# Side-chain requirements of a minibinder for a dual specificity phosphatase

The site considered here, on dual specificity protein phosphatase 3-like isoform X1 from Lineus longissimus, poses a problem of mixed chemistry. Aromatic and aliphatic side chains lie among acidic and basic ones, largely on loops, so a binder must cover nonpolar surface while finding partners for the polar groups it buries. All structures and binding changes described here come from a computational model, not from measurement.

Target sequence: MANPKCSKEDLEAITGRNWTEQHLWVRPDHYNEVHPNIFIATGRIAKDRETLKKLGITHVLNAAQGPEPFFVKTDADYYEPFGITFKGFAGEDAEKYNISQHFDEAAEYIQGALDAGGKVLVHCIMGISRAPTLVIAYLMKRCGMTAQEAMKTVREKRDICPNEGFLQQLCDLNETLSV

Starting binder, 71 residues: SDEEKARKFKEFLEELFPDDAEELFEKYKKAKRELGKGISEMSEDELVEALGLPDSSAFKKQFKAFKKELE

Here is the predicted structure of the unmutated complex.
Amino acid sequence: MANPKCSKEDLEAITGRNWTEQHLWVRPDHYNEVHPNIFIATGRIAKDRETLKKLGITHVLNAAQGPEPFFVKTDADYYEPFGITFKGFAGEDAEKYNISQHFDEAAEYIQGALDAGGKVLVHCIMGISRAPTLVIAYLMKRCGMTAQEAMKTVREKRDICPNEGFLQQLCDLNETLSV
Amino acid sequence: SDEEKARKFKEFLEELFPDDAEELFEKYKKAKRELGKGISEMSEDELVEALGLPDSSAFKKQFKAFKKELE
């Protein structure tokens, strides 16, 4: 069955927010388990290694690795003392940033964590754009979901708002996976 | 008031960017002086530029919603 045709407007509607009328700005939850053993979180929580150990997190994926504002300055050495495996991408939350270049590697990492019996926490700064996009792509590539199904799965657990460029890249992935 | 709006904007920055809020707020204050505009009068494009943030519709939507909350 071919995947339904998907527009970025279709995905934005799934967020359930009307940005021009009555919705308050998003105050992101610290973390949410959006799919079994897959967490999306803020950068603040990702840096709280004691909390990650209490949650049983074994793998961290930093979608915003870097030293500059709007990035999170962590690396493998930061997590090594806690026995947490690390992967980082210097993902920019910008309309023109090609986040899809990371889709295959991110999906492989997430799947690898789950196959090892672990729990993976995927984060950026706010956990509303870069990190959700990578998790949605994983659900599409490895769990057989359409873009709309994957977006809905994550949205049911966490208030998210991927930028419109990322939404378009998810729609492009959806077409690629349509066979 | 301008002072109360500025305080709320700092809280907004602290909640979303806890490690960078002070630096971002200083950039906002510089932009306020240069543009002659308070937070309510800055466009989303002006704010993104002023703070040195990437051009992101997600962040612009956050800013638009914040401004509406100030009303």
């Amino acid at each position: 069955m071919a995947n339904p045709k998907c527009s970025k407007e279709d995905l934005e509607a799934i967020t359930g927010r009307n940005w021009t009328e009555q919705h308050l700005w998003v105050r992101p939850d610290h973390y949410n388990e959006v799919h079994p053993n897959i967490f999306i979180a803020t950068g603040r929580i990702a840096k709280d290694r004691e909390t990650l150990k209490k949650l049983g997190i074994t793998h961290v994926l930093n979608a915003a690795q870097g030293p500059e504002p709007f990035f999170v300055k962590t690396d493998a050495d930061y997590y090594e003392p806690f026995g947490i495996t690390f992967k980082g991408f210097a993902g920019e939350d910008a309309e023109k940033y090609n986040i899809s270049q990371h889709f295959d590697e991110a999906a492989e990492y997430i799947q690898g964590a789950l196959d090892a019996g672990g729990k993976v926490l995927v984060h950026c700064i706010m956990g509303i754009s870069r990190a959700p996009t990578l998790v949605i792509a994983y659900l599409m590539k490895r769990c057989g979901m359409t873009a709309q199904e994957a977006m809905k799965t994550v949205r049911e657990k966490r208030d998210i708002c991927p930028n419109e460029g990322f939404l378009q890249q998810l729609c492009d992935l959806n077409e690629t996976l349509s066979v | 008031s301008d002072e109360e709006k500025a305080r709320k904007f700092k809280e907004f920055l602290e909640e979303l960017f806890p490690d960078d809020a002070e630096e971002l707020f200083e950039k906002y204050k510089k932009a306020k002086r240069e543009l002659g505009k308070g937070i309510s009068e800055m466009s989303e494009d002006e704010l993104v530029e002023a703070l040195g943030l990437p051009d992101s519709s997600a962040f612009k939507k956050q800013f638009k919603a914040f401004k509406k909350e100030l009303e």

Each variant carries one substitution and is compared with the parent, the best design up to that point.

## 1. S56→D

Introduced into this binder, S56→D is a predicted setback for binding. In the parent, this loop serine lies against target D93 and hydrogen-bonds to it. Aspartate instead touches target F70 and brings a negative charge close to D93, and the binder shifts. Replacing a hydrogen bond with charge repulsion probably accounts for the loss.

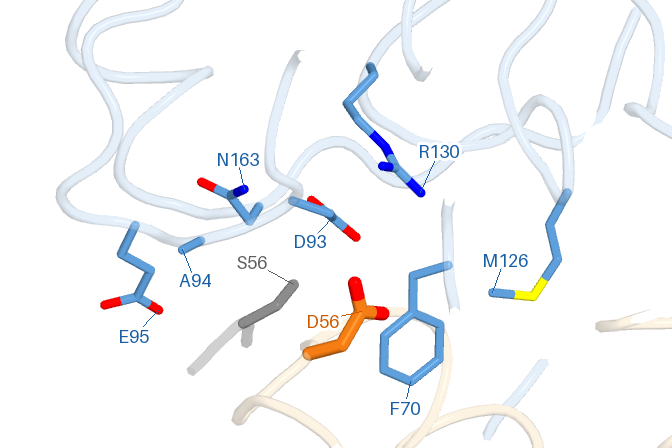
S56→D near target F70, D93 and E95, with the old side chain gray, the new one orange and target residues blue, as in all close-ups. In every panel, a dashed line is a polar contact in that particular model; some don't hold up in repeat predictions, and the text doesn't count them.

## 2. Q62→N

For the binder carrying Q62→N, association with the target is predicted to be less favorable than for the parent. The shorter amide, in helix 4, keeps both the packing against target V26 and the hydrogen bond to its backbone. Binder L16 loses contact with target P28, but the local contacts do not explain the decline.

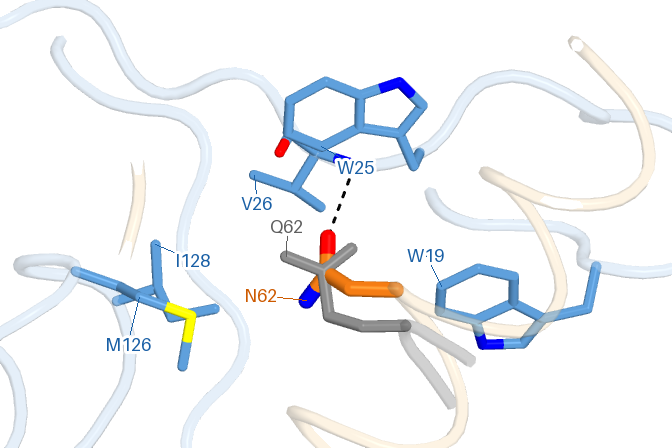
Q62→N with target W19, W25 and V26.

## 3. E15→D

With E15→D, predicted binding goes down. The helix 1 glutamate rests on target W25 and R27, whereas aspartate forms salt bridges with target R27 and R44. The binder moves, and its L16 leaves target W25 and P28. The new ion pairs apparently fail to repay the packing lost with the shorter side chain.

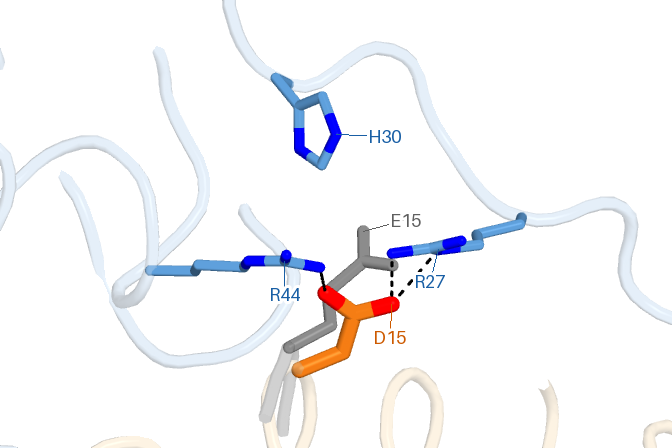
E15→D with target R27, H30 and R44, the old binder overlaid on the new pose.

## 4. D55→K

When D55→K is placed in the binder, computed affinity falls. The parent's loop aspartate forms a main-chain hydrogen bond with the backbone of target E95. Lysine makes no lasting contact, the binder repositions, and its L53 leaves target F70. Since the lost bond involves only backbone atoms, aspartate may act indirectly by shaping the loop.

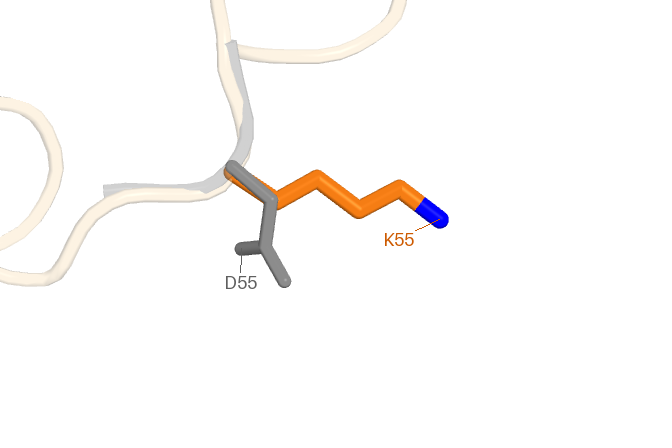
D55→K, with the old binder overlaid on the new pose and no target residue near enough to draw.

## 5. F66→S

The F66→S variant is expected to bind far less avidly than the parent. The helix 4 phenylalanine sits against target W25, which binder F12, L16 and A65 also touch. With serine, no reliable bound arrangement emerges. A small polar group probably cannot sustain this hydrophobic cluster, and it may also destabilize the binder's own fold.

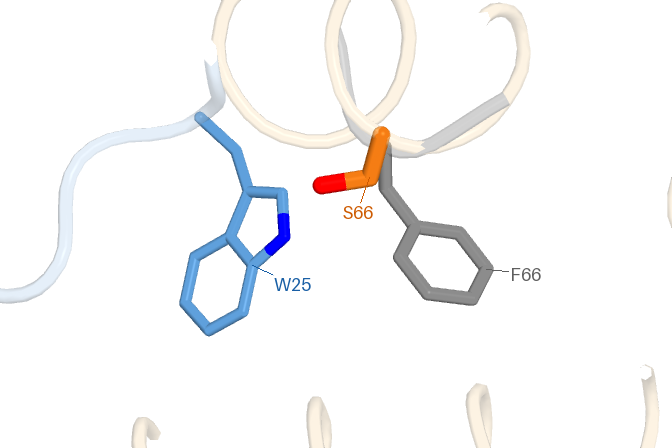
F66→S beside target W25, the variant overlaid on the parent's pose.

## 6. K64→R

The substitution K64→R is modelled as a setback for binding. This helix 4 lysine only grazes target W19 and T20, and arginine finds no stable partner. Among changes elsewhere, binder D20 gains a salt bridge with target K73, while binder D55 loses its backbone bond to target E95. That loss may matter, but its link to so peripheral a position is unclear.

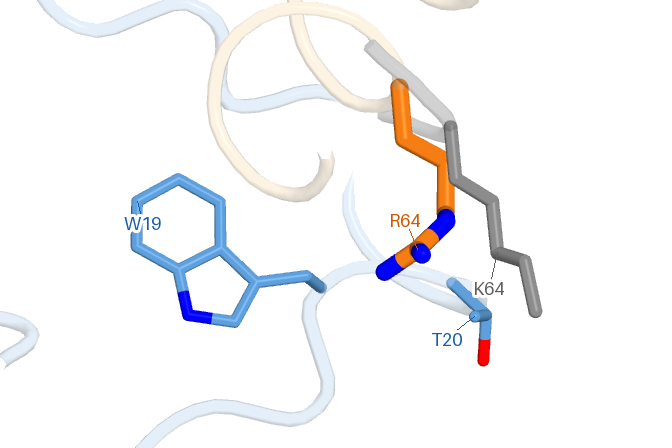
K64→R with target W19 and T20.

## 7. E69→I

With E69→I in the binder, the model disfavors association relative to the parent. Near the end of helix 4, glutamate touches target L24, hydrogen-bonds to W25 and forms a salt bridge with R27. Isoleucine offers only packing against target H23 and W25. Lost polar contacts may contribute, as may a branched, nonpolar side chain at the edge of the interface.

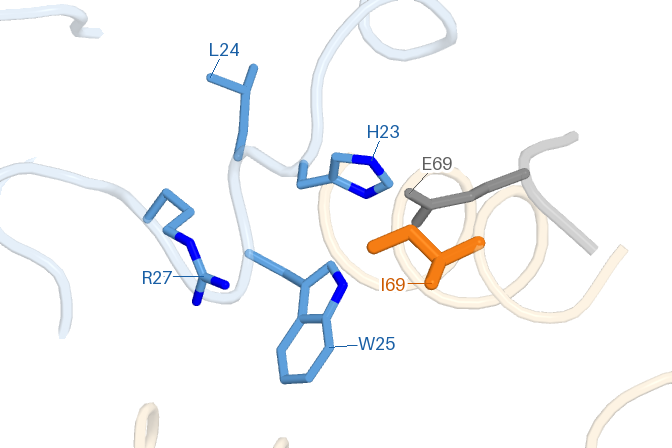
E69→I with target H23, L24, W25 and R27.

## 8. A58→S

On substitution of A58→S, predicted binding goes up by a large margin. Alanine, early in helix 4, simply lies against target N163. Serine preserves that contact and adds a hydrogen bond to the backbone of target C161, plausibly satisfying a polar group with little added bulk.

Neighboring contacts also adjust. Binder K61 now touches target C161, binder Q62 moves its hydrogen bond from target V26 to W25, and binder E69 gives up its own bond to W25. This variant becomes the parent.

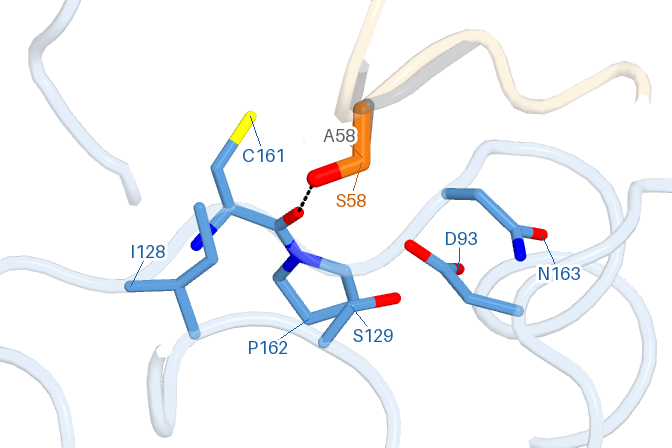
A58→S with target C161, P162 and N163.

## 9. Q62→H

Placing Q62→H in the binder lowers the computed affinity. Glutamine in the new parent hydrogen-bonds to target W25 and contacts I128. Histidine packs against target W25, I128 and C161 but lacks the hydrogen bond, and binder E15 and A65 lose contact with W25. The rigid ring seems a poorer fit than the flexible amide.

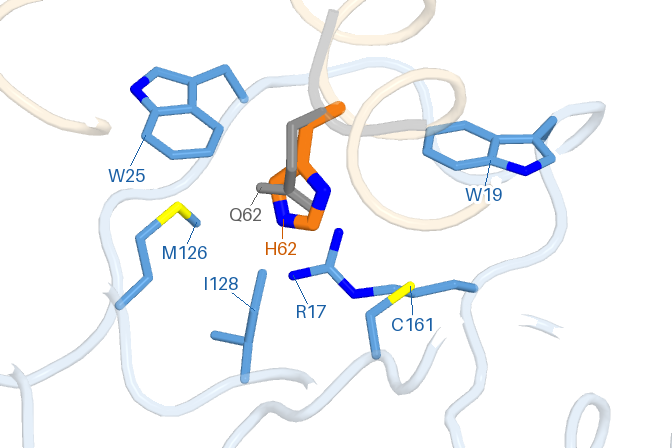
Q62→H with target W25, I128 and C161.

## 10. L16→D

The L16→D variant is predicted to bind less avidly than the parent. Leucine, at the end of helix 1, rests on target M126. Aspartate still touches M126 and adds a salt bridge with target R27, while binder E15 loses its packing on target W25. The cost of desolvating a carboxylate beside methionine probably outweighs the ion pair.

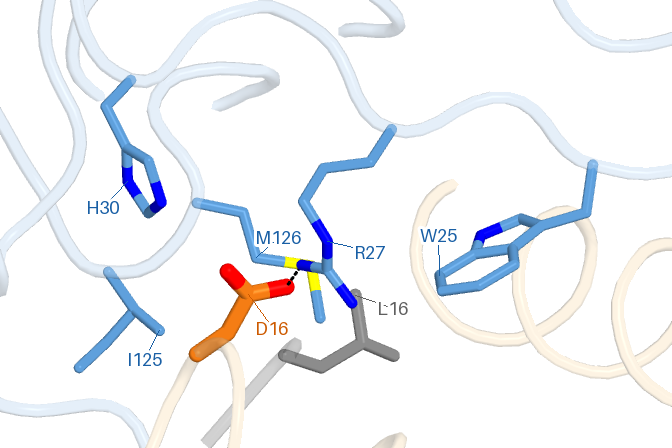
L16→D with target W25, R27 and M126.

## 11. E69→S

Introduced into this binder, E69→S is a predicted improvement. Glutamate in this parent retains only its packing against target L24, and serine merely brushes target L24 and W25. Binder F17 also loses contact with target I125, so no new contact explains the gain.

One possibility is that a small polar residue costs less here than a glutamate that has lost its polar partners. Isoleucine was tried while those partners were still engaged, so the two results are not directly comparable. This variant, carrying S58 and S69, becomes the parent.

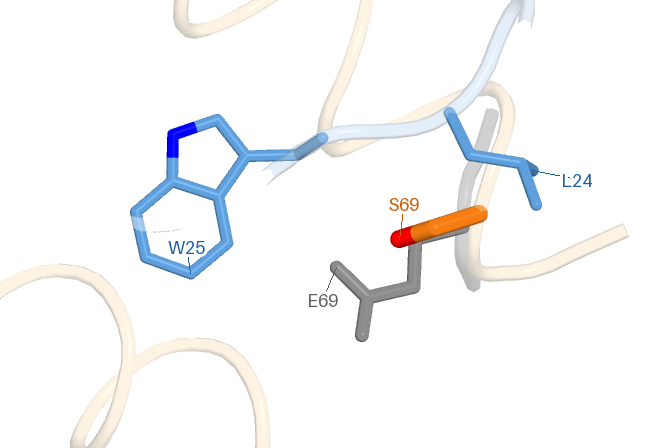
E69→S with target L24 and W25.

## 12. L53→K

For the binder carrying L53→K, predicted association is about on par with the parent. The loop leucine lies against target F70. Lysine keeps this contact, presumably through its methylene groups, and adds a salt bridge with target D93, while binder F17 regains target I125. Desolvation may offset the ion pair. The substitution is not carried forward.

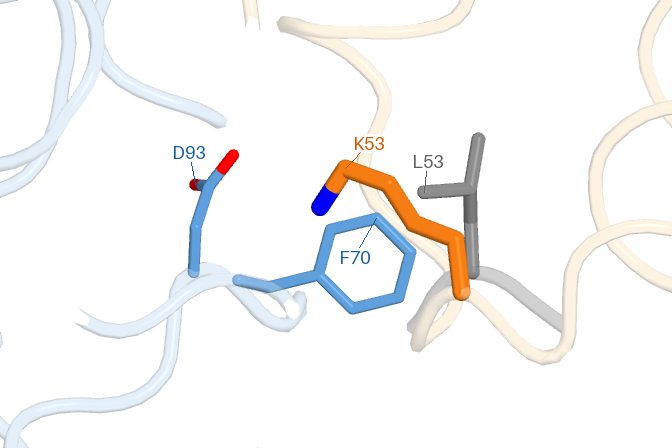
L53→K with target F70 and D93.

## 13. Q62→M

With Q62→M, modelled binding goes down. Methionine keeps glutamine's packing on target W25 and I128 and extends it to W19 and M126, but the hydrogen bond to W25 disappears. Together with the asparagine and histidine results, this suggests that the position benefits from both the reach and the amide of glutamine.

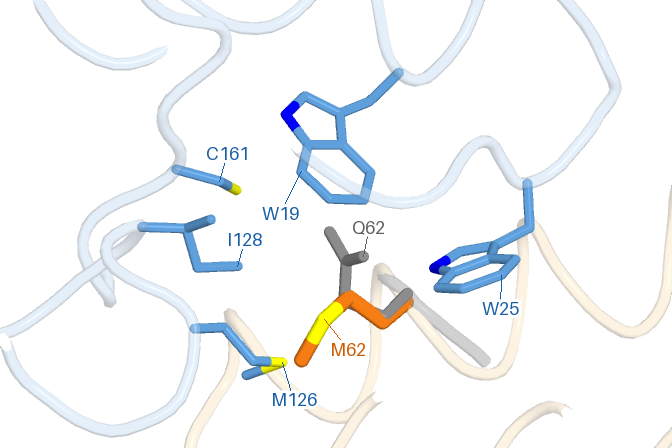
Q62→M with target W19, W25, M126 and I128.

## 14. D55→E

When D55→E is placed in the binder, predicted affinity falls sharply. Glutamate keeps the charge but loses the backbone hydrogen bond to target E95 and makes no persistent contact. The binder shifts, and its L16 leaves target W25. Because lysine loses the same bond, the short geometry of aspartate appears to matter more than charge alone.

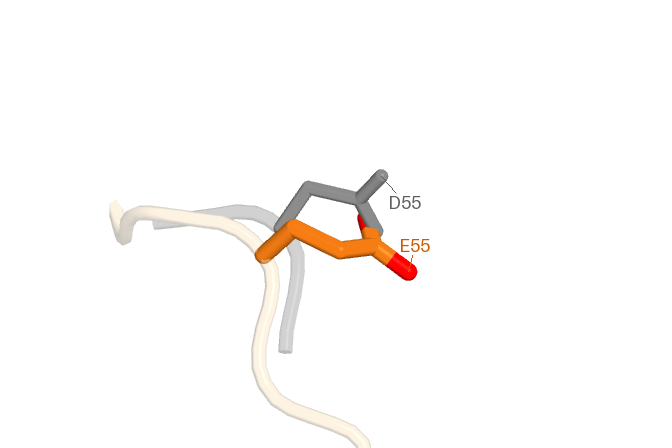
D55→E, with the old binder overlaid on the new pose and no target residue near enough to draw.

## 15. S56→D

The S56→D variant, now built on the parent carrying S58 and S69, is expected to bind far less avidly than that parent. Aspartate gives up serine's hydrogen bond to target D93 and only skims target A94, E95 and K96. The binder is displaced, and its D55 loses the backbone bond to E95. In both backgrounds, a carboxylate seems poorly suited to this acidic loop.

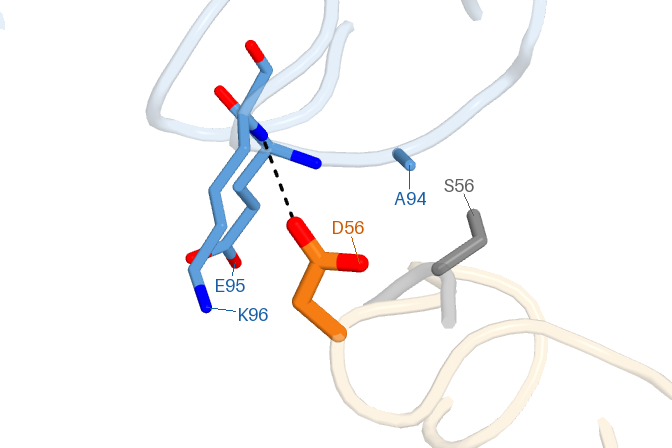
S56→D with target A94, E95 and K96, the old binder overlaid on the new pose.

## 16. S56→P

The substitution S56→P is a large predicted setback for binding. Proline cannot donate serine's hydrogen bond to target D93 and holds no consistent contact. The binder moves, and the backbones of its D55 and S57 both lose their bonds to target E95. Removing the donor is therefore costly in the model even without added charge, although proline's restricted backbone may also contribute.

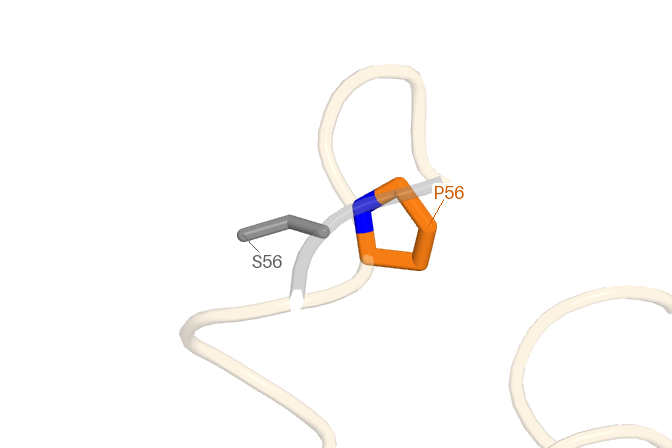
S56→P, with the old binder overlaid on the new pose and no target residue near enough to draw.

## Final design and requirements of the site

The best design overall carries A58→S and E69→S. It is predicted to bind far better than the starting binder, with a confidently modelled interface.

Final sequence: SDEEKARKFKEFLEELFPDDAEELFEKYKKAKRELGKGISEMSEDELVEALGLPDSSSFKKQFKAFKKSLE

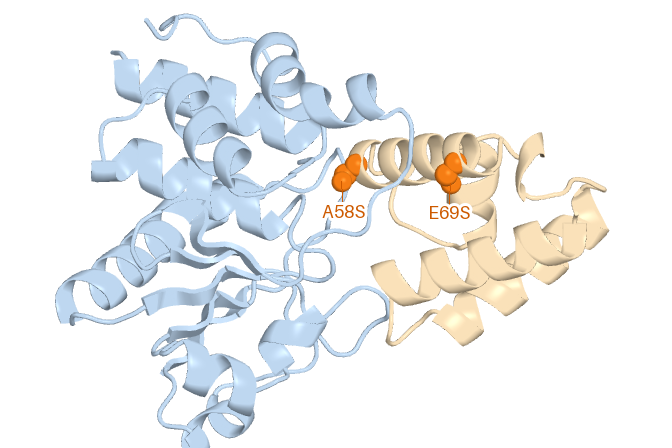
The final complex, with the target pale blue, the binder pale orange and side chains that differ from the start as orange spheres.

The predictions favor a hydrophobic cluster around target W25 and M126, with an aromatic residue at binder position 66 and a nonpolar one at 16. Glutamate is preferred to aspartate at binder position 15. At 62, glutamine both packs and hydrogen-bonds, and it outperforms the shorter, aromatic and nonpolar alternatives tried.

Along target D93 to E95 and C161 to E164, the predictions favor short, precisely placed polar groups. Binder D55 makes the backbone pairing with E95, S56 hydrogen-bonds to D93, and S58 reaches the C161 backbone. Binder S57 and K61 add polar contacts with target E164, although neither was varied.

Toward the edges, binder position 53 accepts leucine or lysine against target F70, lysine is preferred to arginine at 64, and serine suits 69 in the presence of S58. The predictions argue against an acid or proline at 56, longer charged side chains at 55, a small polar residue at 66, and salt bridges gained at the expense of nonpolar packing.